Scientist: The surface this nanobody covers is a patch of loops, strand and helices, with hydrophobic side chains among polar ones, on the glycerol uptake operon antiterminator regulatory protein from Bacillota.

The target sequence is MATDFFPNHVTIPSVRDLRHFQIALQSDAPVILLSDVHIGNLKSLTQKCHEAKKKVIVHVDLIGGLNKDQMGIKLLKDLFQVDGLISPSAKIVNRAKNVGLIGIHRFFLLDSRSLENGLKGLEMSDLDAIEILPGPFAKQFVNQFRAVKNVPILAGGFIDSAEVVHELFAAGINGVTTSKRELWNIRDNKIR

The starting nanobody is QVQLVETGGGLVQPGGSLRLSCTASGFSVGKSTMNWVRQAPGKGLEWLSGILAIGNLIYYADSVKGRFTISRDNAKNTLYLQMNSLQPDDTAVYFCAKMEVTYDDDEGFQTMKVYWGQGTQVTVSS

Modelled complex:
Amino acid sequence: MATDFFPNHVTIPSVRDLRHFQIALQSDAPVILLSDVHIGNLKSLTQKCHEAKKKVIVHVDLIGGLNKDQMGIKLLKDLFQVDGLISPSAKIVNRAKNVGLIGIHRFFLLDSRSLENGLKGLEMSDLDAIEILPGPFAKQFVNQFRAVKNVPILAGGFIDSAEVVHELFAAGINGVTTSKRELWNIRDNKIR
Amino acid sequence: QVQLVETGGGLVQPGGSLRLSCTASGFSVGKSTMNWVRQAPGKGLEWLSGILAIGNLIYYADSVKGRFTISRDNAKNTLYLQMNSLQPDDTAVYFCAKMEVTYDDDEGFQTMKVYWGQGTQVTVSS
Repeated sequence: MATDFFPNHVTIPSVRDLRHFQIALQSDAPVILLSDVHIGNLKSLTQKCHEAKKKVIVHVDLIGGLNKDQMGIKLLKDLFQVDGLISPSAKIVNRAKNVGLIGIHRFFLLDSRSLENGLKGLEMSDLDAIEILPGPFAKQFVNQFRAVKNVPILAGGFIDSAEVVHELFAAGINGVTTSKRELWNIRDNKIR
Repeated sequence: QVQLVETGGGLVQPGGSLRLSCTASGFSVGKSTMNWVRQAPGKGLEWLSGILAIGNLIYYADSVKGRFTISRDNAKNTLYLQMNSLQPDDTAVYFCAKMEVTYDDDEGFQTMKVYWGQGTQVTVSS
């Protein structure tokens, strides 16, 4: 279930540079997000994550060589054995859910009109979690998203300090995604 | 018709400064989500900074925070990027970008649309 997949107050390594992949495997995070992969290396990377007892999420739009039609999403599940995906497309997220992947909808905060229209569309969507970008501003809108969908809410993009991460957790954000390696060991929200 | 024109690029030594300008037509900069994006040789796009239309919120990428400052002059319909402490790996083509999200009623999802300028070259070299 999505809440088991995203335990409260988790920092998710976003591996944009595979030179940092081993560091992500050594982190305490239960989930790793892969952003710079292709059909030639994805299965091997997923297997290594699973051997390290990590779940694997992919940015589906950034996978080299993969079509995002129904068959491509099924291959993510059956051939590449990823655990879930992130997409700004509700249609792609729904396809992921239909084949048993965790589906995460990425939502961009741009303006009030598109926010209201987008929230209405989210109400009718089937999804497991929401990721809000830019991350530092997610706290101002978390209640609006929660009113539409009662699912884990993640924040991503431009998160530059542990202080921002703790502020997001205090505001009710369930987790953060970040490529900043210094932040990958912030778990359990124990602030002193 | 949306049009974005970047100026202010050039050659600068390490540690130097430049100010980029982006003059817009066909829409209001002050009411739009505006961004600076760069592309280094042989690399993908890097989103550096933006002013969101919602709440006039400003963001910076970690790579430029503290060195770059985004601003705008609504009377001149112009977006700016002040770049200080420039280093060789800041060498790139810099683009001004207008972002908007459209909701596709037929497909039931958001589509992000980006309008680009033609870019201005910044070269940081001794």

Colleague: The structures are modeled, so every effect on binding is a prediction rather than a measurement. Numbering is sequential along each chain. Replacements are always in the binder, and the residues they touch are the target's. Each variant is compared with the parent sequence, the best design so far.

Scientist: What about Leu52 to Asn in CDR2 and Met99 to Phe in CDR3? The originals touch target Pro134 and Leu110, respectively.

Colleague: Predicted affinity falls. No reliable binding arrangement emerges, so contacts cannot show which replacement is responsible.

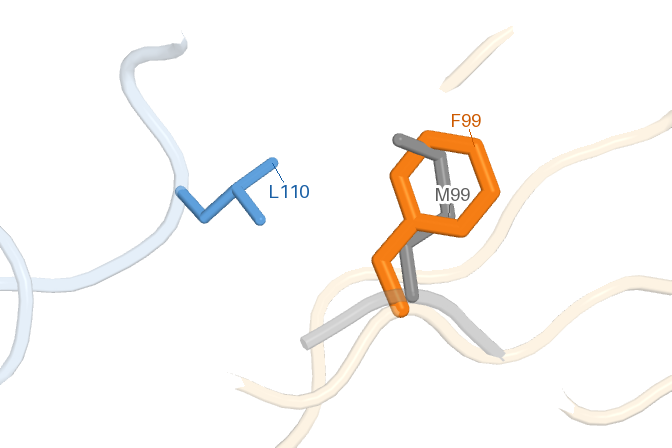
Met99 to Phe is overlaid on the parent pose beside target Leu110, with the old side chain gray, the new orange and the target blue. Dashes in these pictures mark polar contacts in a single prediction; the discussion ignores those that don't recur across predictions.

Scientist: And Leu52 to Phe with Ile58 to Ser? Leu52 rests on Pro134, while Ile58 grazes Phe137.

Colleague: The pair is predicted to be harmless, without displacing the parent sequence. Phe52 reaches both Pro134 and Phe137, while Ser58 makes no lasting contact. The added aromatic packing apparently brings no net benefit.

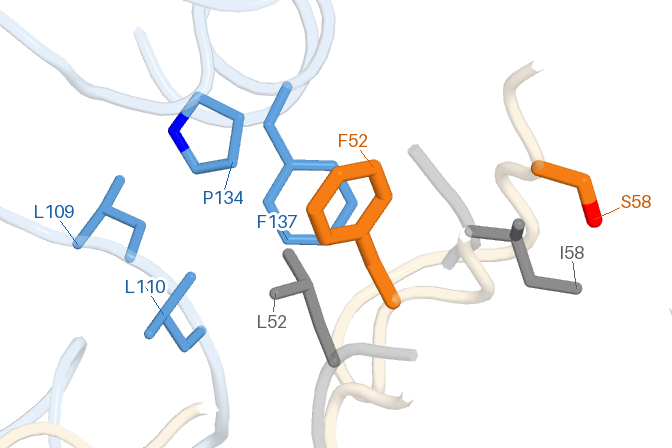
Leu52 to Phe and Ile58 to Ser appear with target Leu110, Pro134 and Phe137.

Scientist: Suppose Leu52 to Lys accompanies Tyr59 to Ala. Both originals touch Pro134, and the tyrosine also meets Phe137 and Phe158.

Colleague: Predicted binding is weaker, with no dependable pose. Removing a ring and introducing charge may suit this hydrophobic patch poorly.

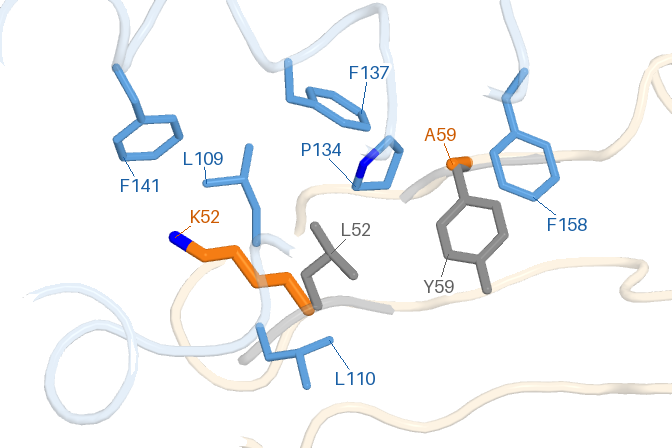
Leu52 to Lys and Tyr59 to Ala are overlaid near target Pro134, Phe137 and Phe158.

Scientist: What of Ile54 to Arg with Tyr59 to Leu? Tyr59 covers that patch, while Ile54 touches Leu110, Asp111, Leu115 and Phe141 and shares a backbone hydrogen bond with Leu110.

Colleague: Predicted affinity is about unchanged, and the parent sequence stays. Arg54 only brushes Asp111, and Leu59 keeps Phe137. The binder shifts, bringing its Asn35 and Val37 onto target Phe158 and its Trp47 onto Pro136, perhaps offsetting the lost packing.

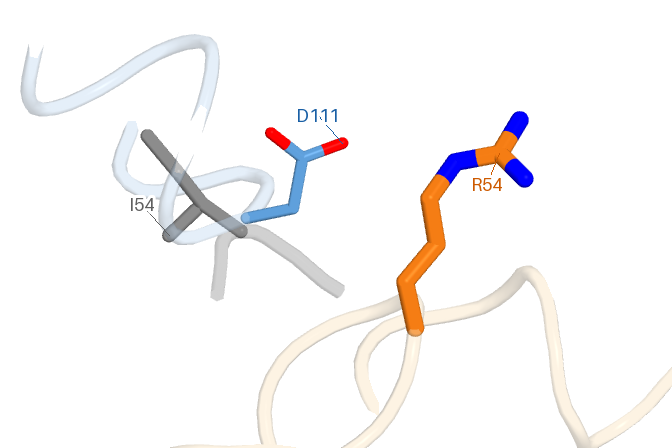
Ile54 to Arg is shown in the variant's pose beside target Asp111.

Scientist: How about Leu52 to Asn with Gly108 to Asp? Leu52 lies against Pro134, and Gly108, in CDR3, skims Ala90.

Colleague: This variant is predicted to bind better and becomes the parent sequence. Asn52 meets Phe137, and Asp108 grazes Ser89. Binder Leu57 gains Gln140, Tyr59 gains Pro136, and Lys65 forms a salt bridge with target Glu163. Since Asn52 also appears in a losing variant, the benefit may lie in this wider adjustment.

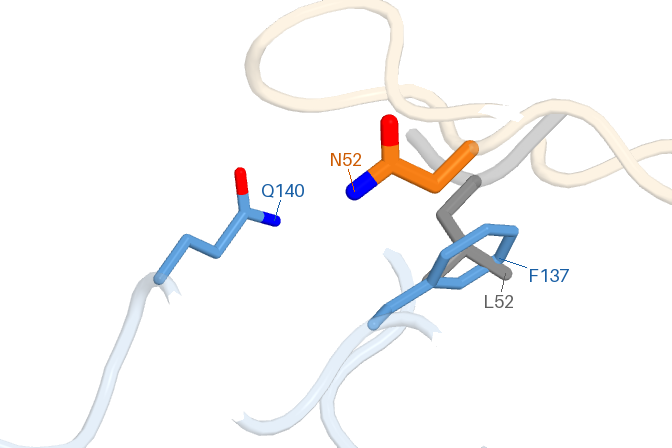
Leu52 to Asn is shown in the variant's pose with target Phe137 and Gln140.

Scientist: Take Ile51 to Met with Val101 to Leu. Ile51 lightly touches Phe137, and Val101 sits against target Phe108, Leu110 and Ser114.

Colleague: That is expected to reduce affinity, and the pose is uncertain. Leucine may crowd the valine's site, though the methionine could also contribute.

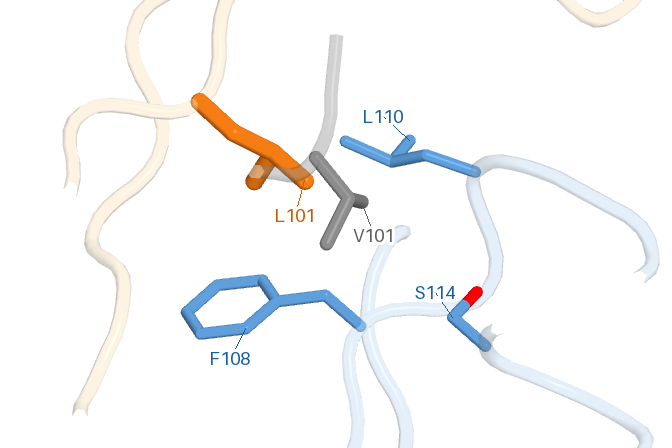
Val101 to Leu appears among target Phe108, Leu110 and Ser114.

Scientist: What about Ile58 to Gly, Met99 to Ile and Tyr103 to Leu? Ile58 brushes Phe137, Met99 touches Leu110 and Phe158, and Tyr103 meets Asn117.

Colleague: Predicted affinity falls sharply, leaving no trustworthy pose. Glycine might loosen CDR2 while the other replacements disturb CDR3 packing.

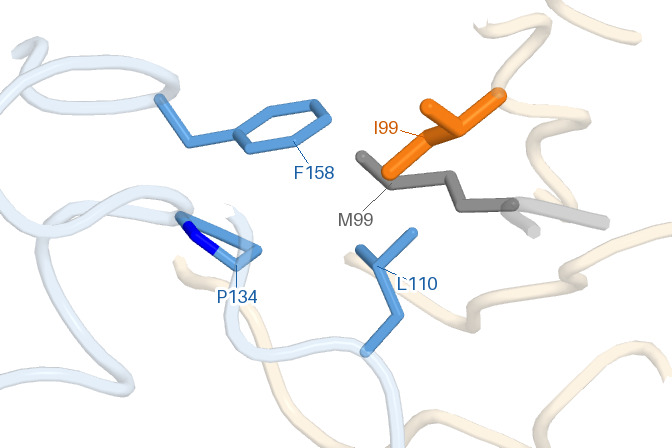
Met99 to Ile is drawn with target Leu110, Pro134 and Phe158.

Scientist: Consider Ile54 to Arg, Ile58 to Val and Gln110 to Leu. Ile54 now touches Asp111, Ser112, Leu115 and Phe141, its backbone bonding to Gln140. Ile58 skims Phe137, and binder Gln110 lies against target Phe108, hydrogen-bonding to its backbone.

Colleague: Predicted binding is much weaker, without a reliable pose. Leucine's side chain cannot make that hydrogen bond, a plausible cost, although the three effects cannot be separated.

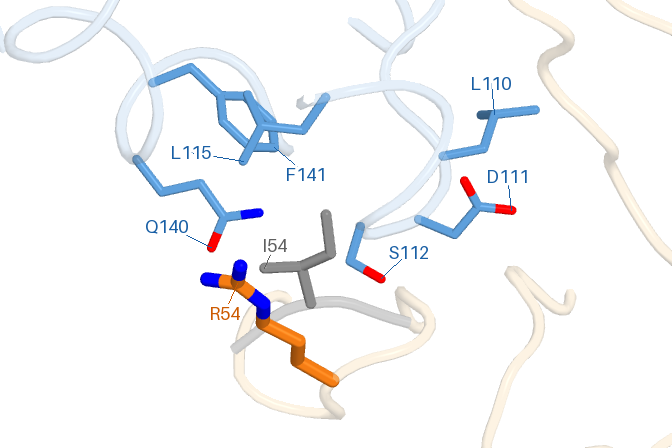
Ile54 to Arg is overlaid near target Asp111, Ser112, Leu115, Gln140 and Phe141.

Scientist: And Ile58 to Asp with Met99 to Trp? The isoleucine grazes Phe137, and the methionine spans Leu110 and Phe158.

Colleague: Expected affinity holds roughly level, so neither is kept. Asp58 has no persistent contact, while Trp99 adds Pro134. Binder Tyr59 loses Phe158 but hydrogen-bonds to Asp160, so gains and losses may cancel.

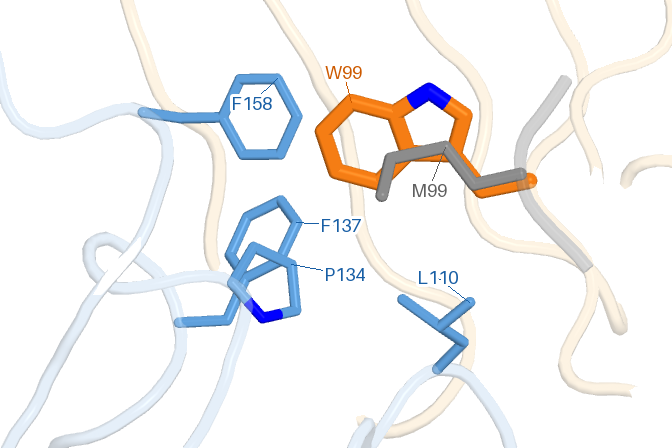
Met99 to Trp appears with target Leu110, Pro134, Phe137 and Phe158.

Scientist: In CDR3, what about Phe109 to Ser, Gln110 to Phe and Met112 to Arg? Phe109 touches target Pro88 and Ser89, Gln110 bonds to Phe108, and Met112 contacts Phe108 and Leu110.

Colleague: Together they are predicted to be very harmful, and no convincing pose forms. Losing glutamine's hydrogen bond and putting charge beside hydrophobic residues are possible causes.

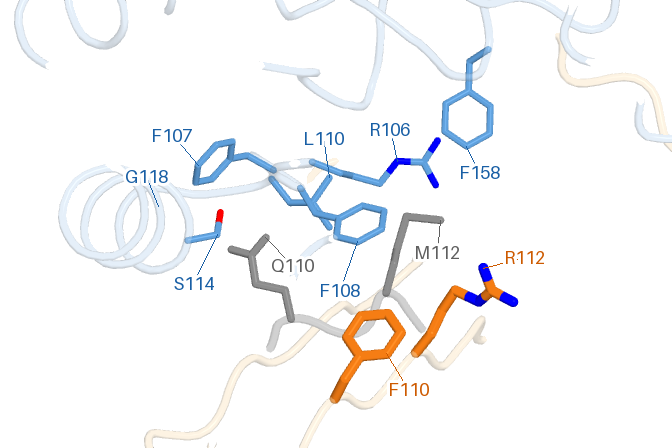
Gln110 to Phe and Met112 to Arg are overlaid near target Arg106, Phe107, Phe108 and Leu110.

Scientist: How do Ile54 to Val and Leu57 to Tyr fare? Ile54 sits among Asp111, Ser112, Leu115 and Phe141, and Leu57 rests on Phe137 and Gln140.

Colleague: The variant is predicted to bind far worse, with its placement unresolved. Shrinking one side chain while enlarging the other may spoil the fit of CDR2.

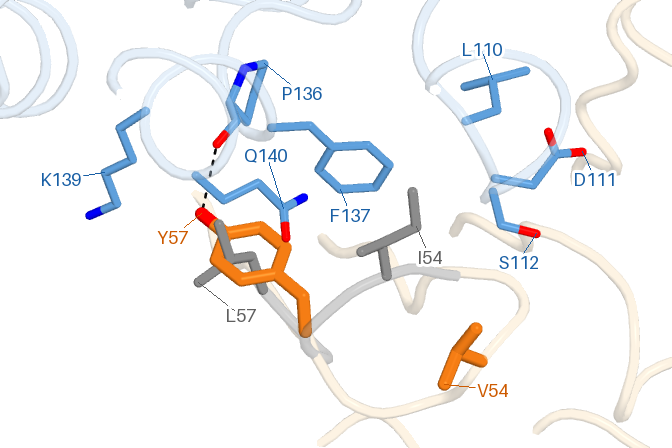
Ile54 to Val and Leu57 to Tyr are drawn with target Asp111, Ser112, Phe137 and Gln140.

Scientist: What about Asp106 to Ser with Phe109 to Ser? Binder Asp106 has no stable partner, and Phe109 covers Pro88 and Ser89.

Colleague: Predicted affinity rises greatly, and both enter the parent sequence. The Ser106 backbone hydrogen-bonds to Lys91, and Ser109 retains Ser89. Target Lys120 gains packing from binder Tyr103 and a salt bridge from Asp105. Smaller side chains may let CDR3 settle more favorably.

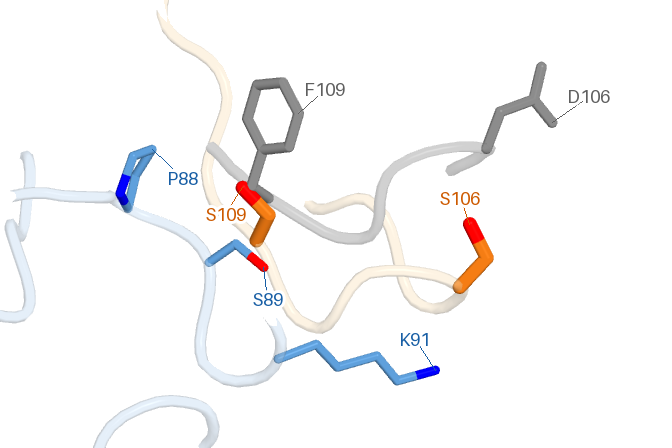
Asp106 to Ser and Phe109 to Ser appear with target Pro88, Ser89 and Lys91.

Scientist: Suppose Ala53 to Leu joins Met99 to Phe. Ala53 touches Asp111, and Met99 touches Leu110 and Phe158.

Colleague: The pair is expected to reduce affinity. Both positions keep their partners, so the contacts leave this unexplained.

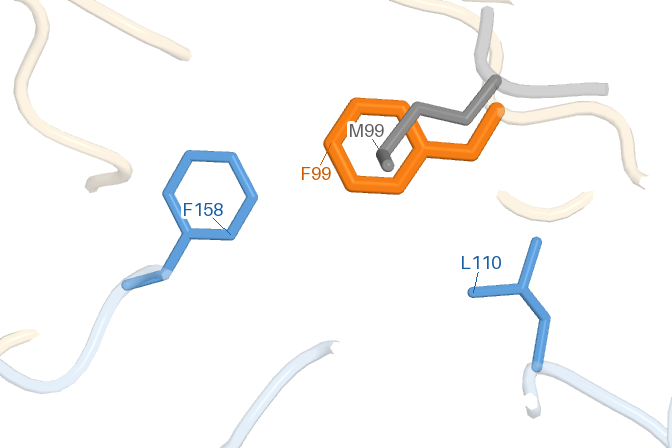
Met99 to Phe is shown beside target Leu110 and Phe158.

Scientist: And Leu57 to Gly with Met99 to Phe? Leu57 meets Phe137 and Gln140, while Met99 still spans Leu110 and Phe158.

Colleague: Predicted binding is far weaker. Phe99 keeps both partners, but Gly57 makes no sustained contact. That lost packing may matter in this setting.

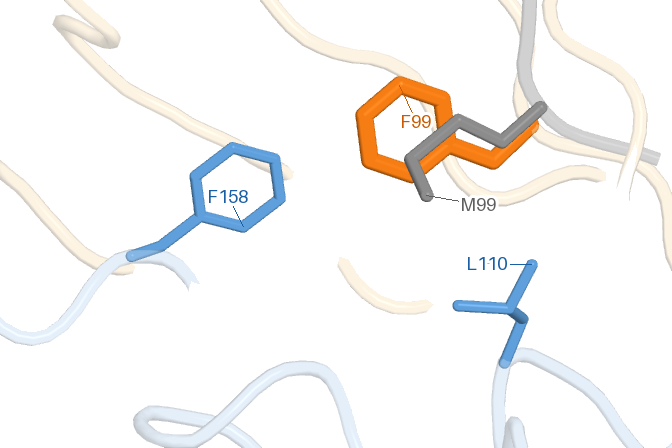
Target Leu110 and Phe158 are drawn around Met99 to Phe.

Scientist: What of Thr33 to Phe, Leu57 to Gly and Val114 to Ile? Thr33, in CDR1, touches Leu110 and hydrogen-bonds to its backbone. Leu57 meets Phe137 and Gln140, and binder Val114 has no regular contact.

Colleague: The combination is predicted to be helpful, and all three carry forward. Phe33 gives up the hydrogen bond but spans Leu110, Pro134, Phe137 and Phe158. Gly57 brushes Phe137, Ile114 stays unengaged, and binder Met99 loses Leu110. The ring's broad hydrophobic coverage may outweigh the lost leucine packing, though no variant isolates it.

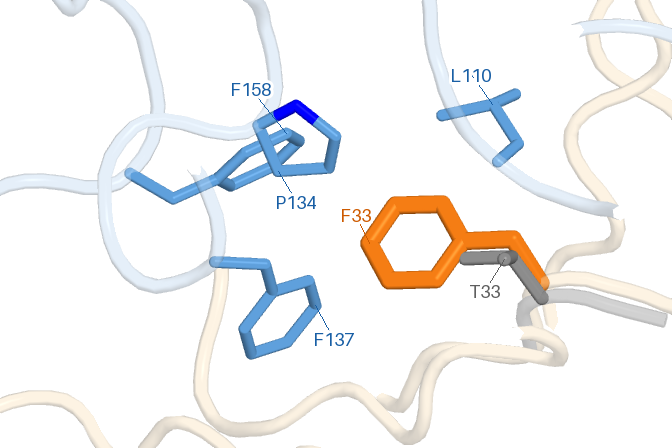
Thr33 to Phe appears among target Leu110, Pro134, Phe137 and Phe158.

Scientist: How about Met99 to Phe with Thr102 to Val? Met99 now touches only Phe158, and Thr102 skims Asn117.

Colleague: Predicted affinity falls steeply. Phe99 keeps Phe158, and Val102 has no lasting contact. Binder Phe33 loses Phe158 and Tyr103 loses Lys120, suggesting that the pair disturbs neighboring packing.

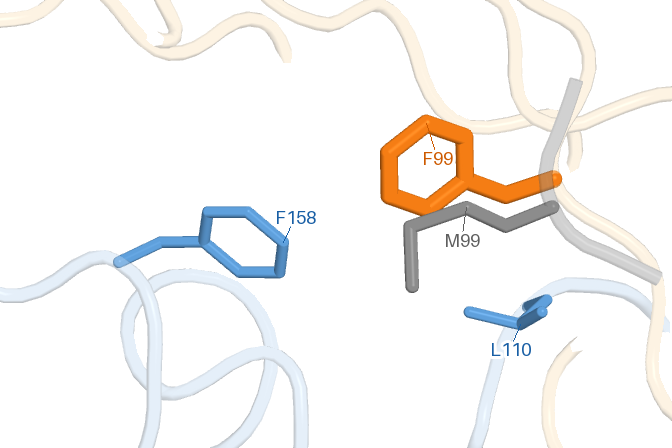
Met99 to Phe is pictured with target Leu110 and Phe158.

Scientist: And Gly55 to Asp, Met99 to Phe and Asp108 to Leu? Gly55 grazes Gln140, and Met99 meets Phe158. Binder Asp108 touches Lys91 and Met124 and shares a backbone hydrogen bond with Ala90.

Colleague: These are expected to enhance affinity, and all are kept. Asp55 hydrogen-bonds to Gln140, Phe99 touches Leu110 and Phe158, and Leu108 retains Lys91 and the Ala90 bond. The new hydrogen bond may help. Phe99 otherwise appears only in losing variants, so its own contribution is uncertain.

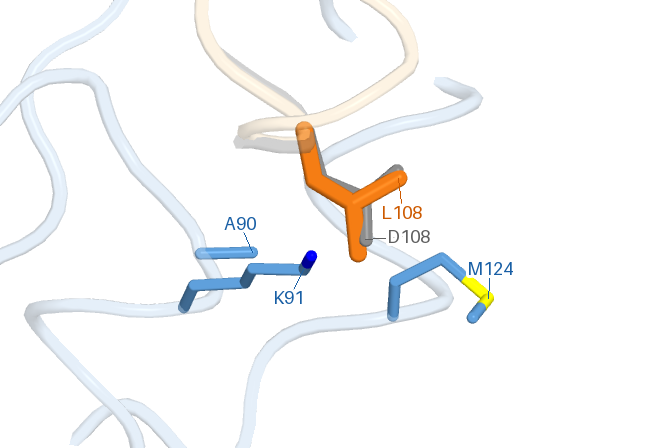
Asp108 to Leu is shown with target Ala90, Lys91 and Met124.

Scientist: Which design is best overall?

Colleague: That last variant, which is predicted to bind far better than the start. It carries Phe33, Asn52, Asp55, Gly57, Phe99, Ser106, Leu108, Ser109 and Ile114.

Its sequence is QVQLVETGGGLVQPGGSLRLSCTASGFSVGKSFMNWVRQAPGKGLEWLSGINAIDNGIYYADSVKGRFTISRDNAKNTLYLQMNSLQPDDTAVYFCAKFEVTYDDSELSQTMKIYWGQGTQVTVSS

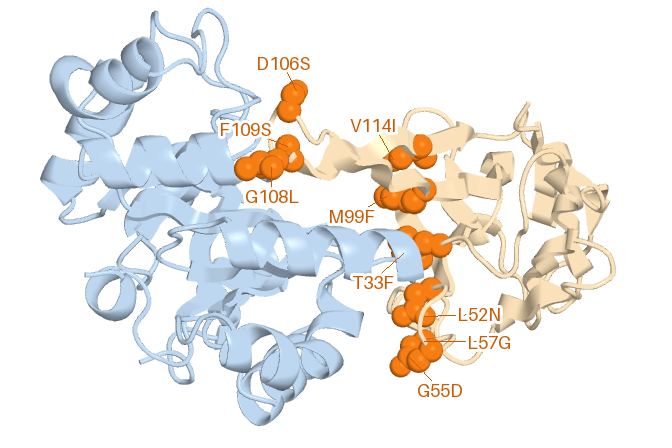
The whole complex shows the target in pale blue and the binder in pale orange, with side chains that differ from the start as orange spheres.

Scientist: What does this target want from a binder?

Colleague: The predictions favor aromatic coverage of target Leu110, Pro134, Phe137 and Phe158, supplied by binder Phe33, Trp47, Tyr59 and Phe99. Nonpolar Ile54, Val101 and Met112 extend that coverage toward target Phe141 and Phe108.

Around this core, they favor hydrogen bonds: binder Asp55 to target Gln140, the Ala53 backbone to target Leu110, and the Gln110 side chain to the backbone of target Phe108 and Ser114. Small serines at binder positions 106 and 109 suit a CDR3 that bonds along target Pro88 to Lys91, largely through its backbone.

They disfavor the combinations that put positive charge at binder position 52 or 112 while removing Tyr59 or Gln110, and those that enlarge Val101 or pair Val54 with Tyr57. Because every replacement comes with others, and Asn52, Gly57, Phe99 and Ser109 each appear in both predicted gains and losses, each side chain is best judged with the replacements that accompany it.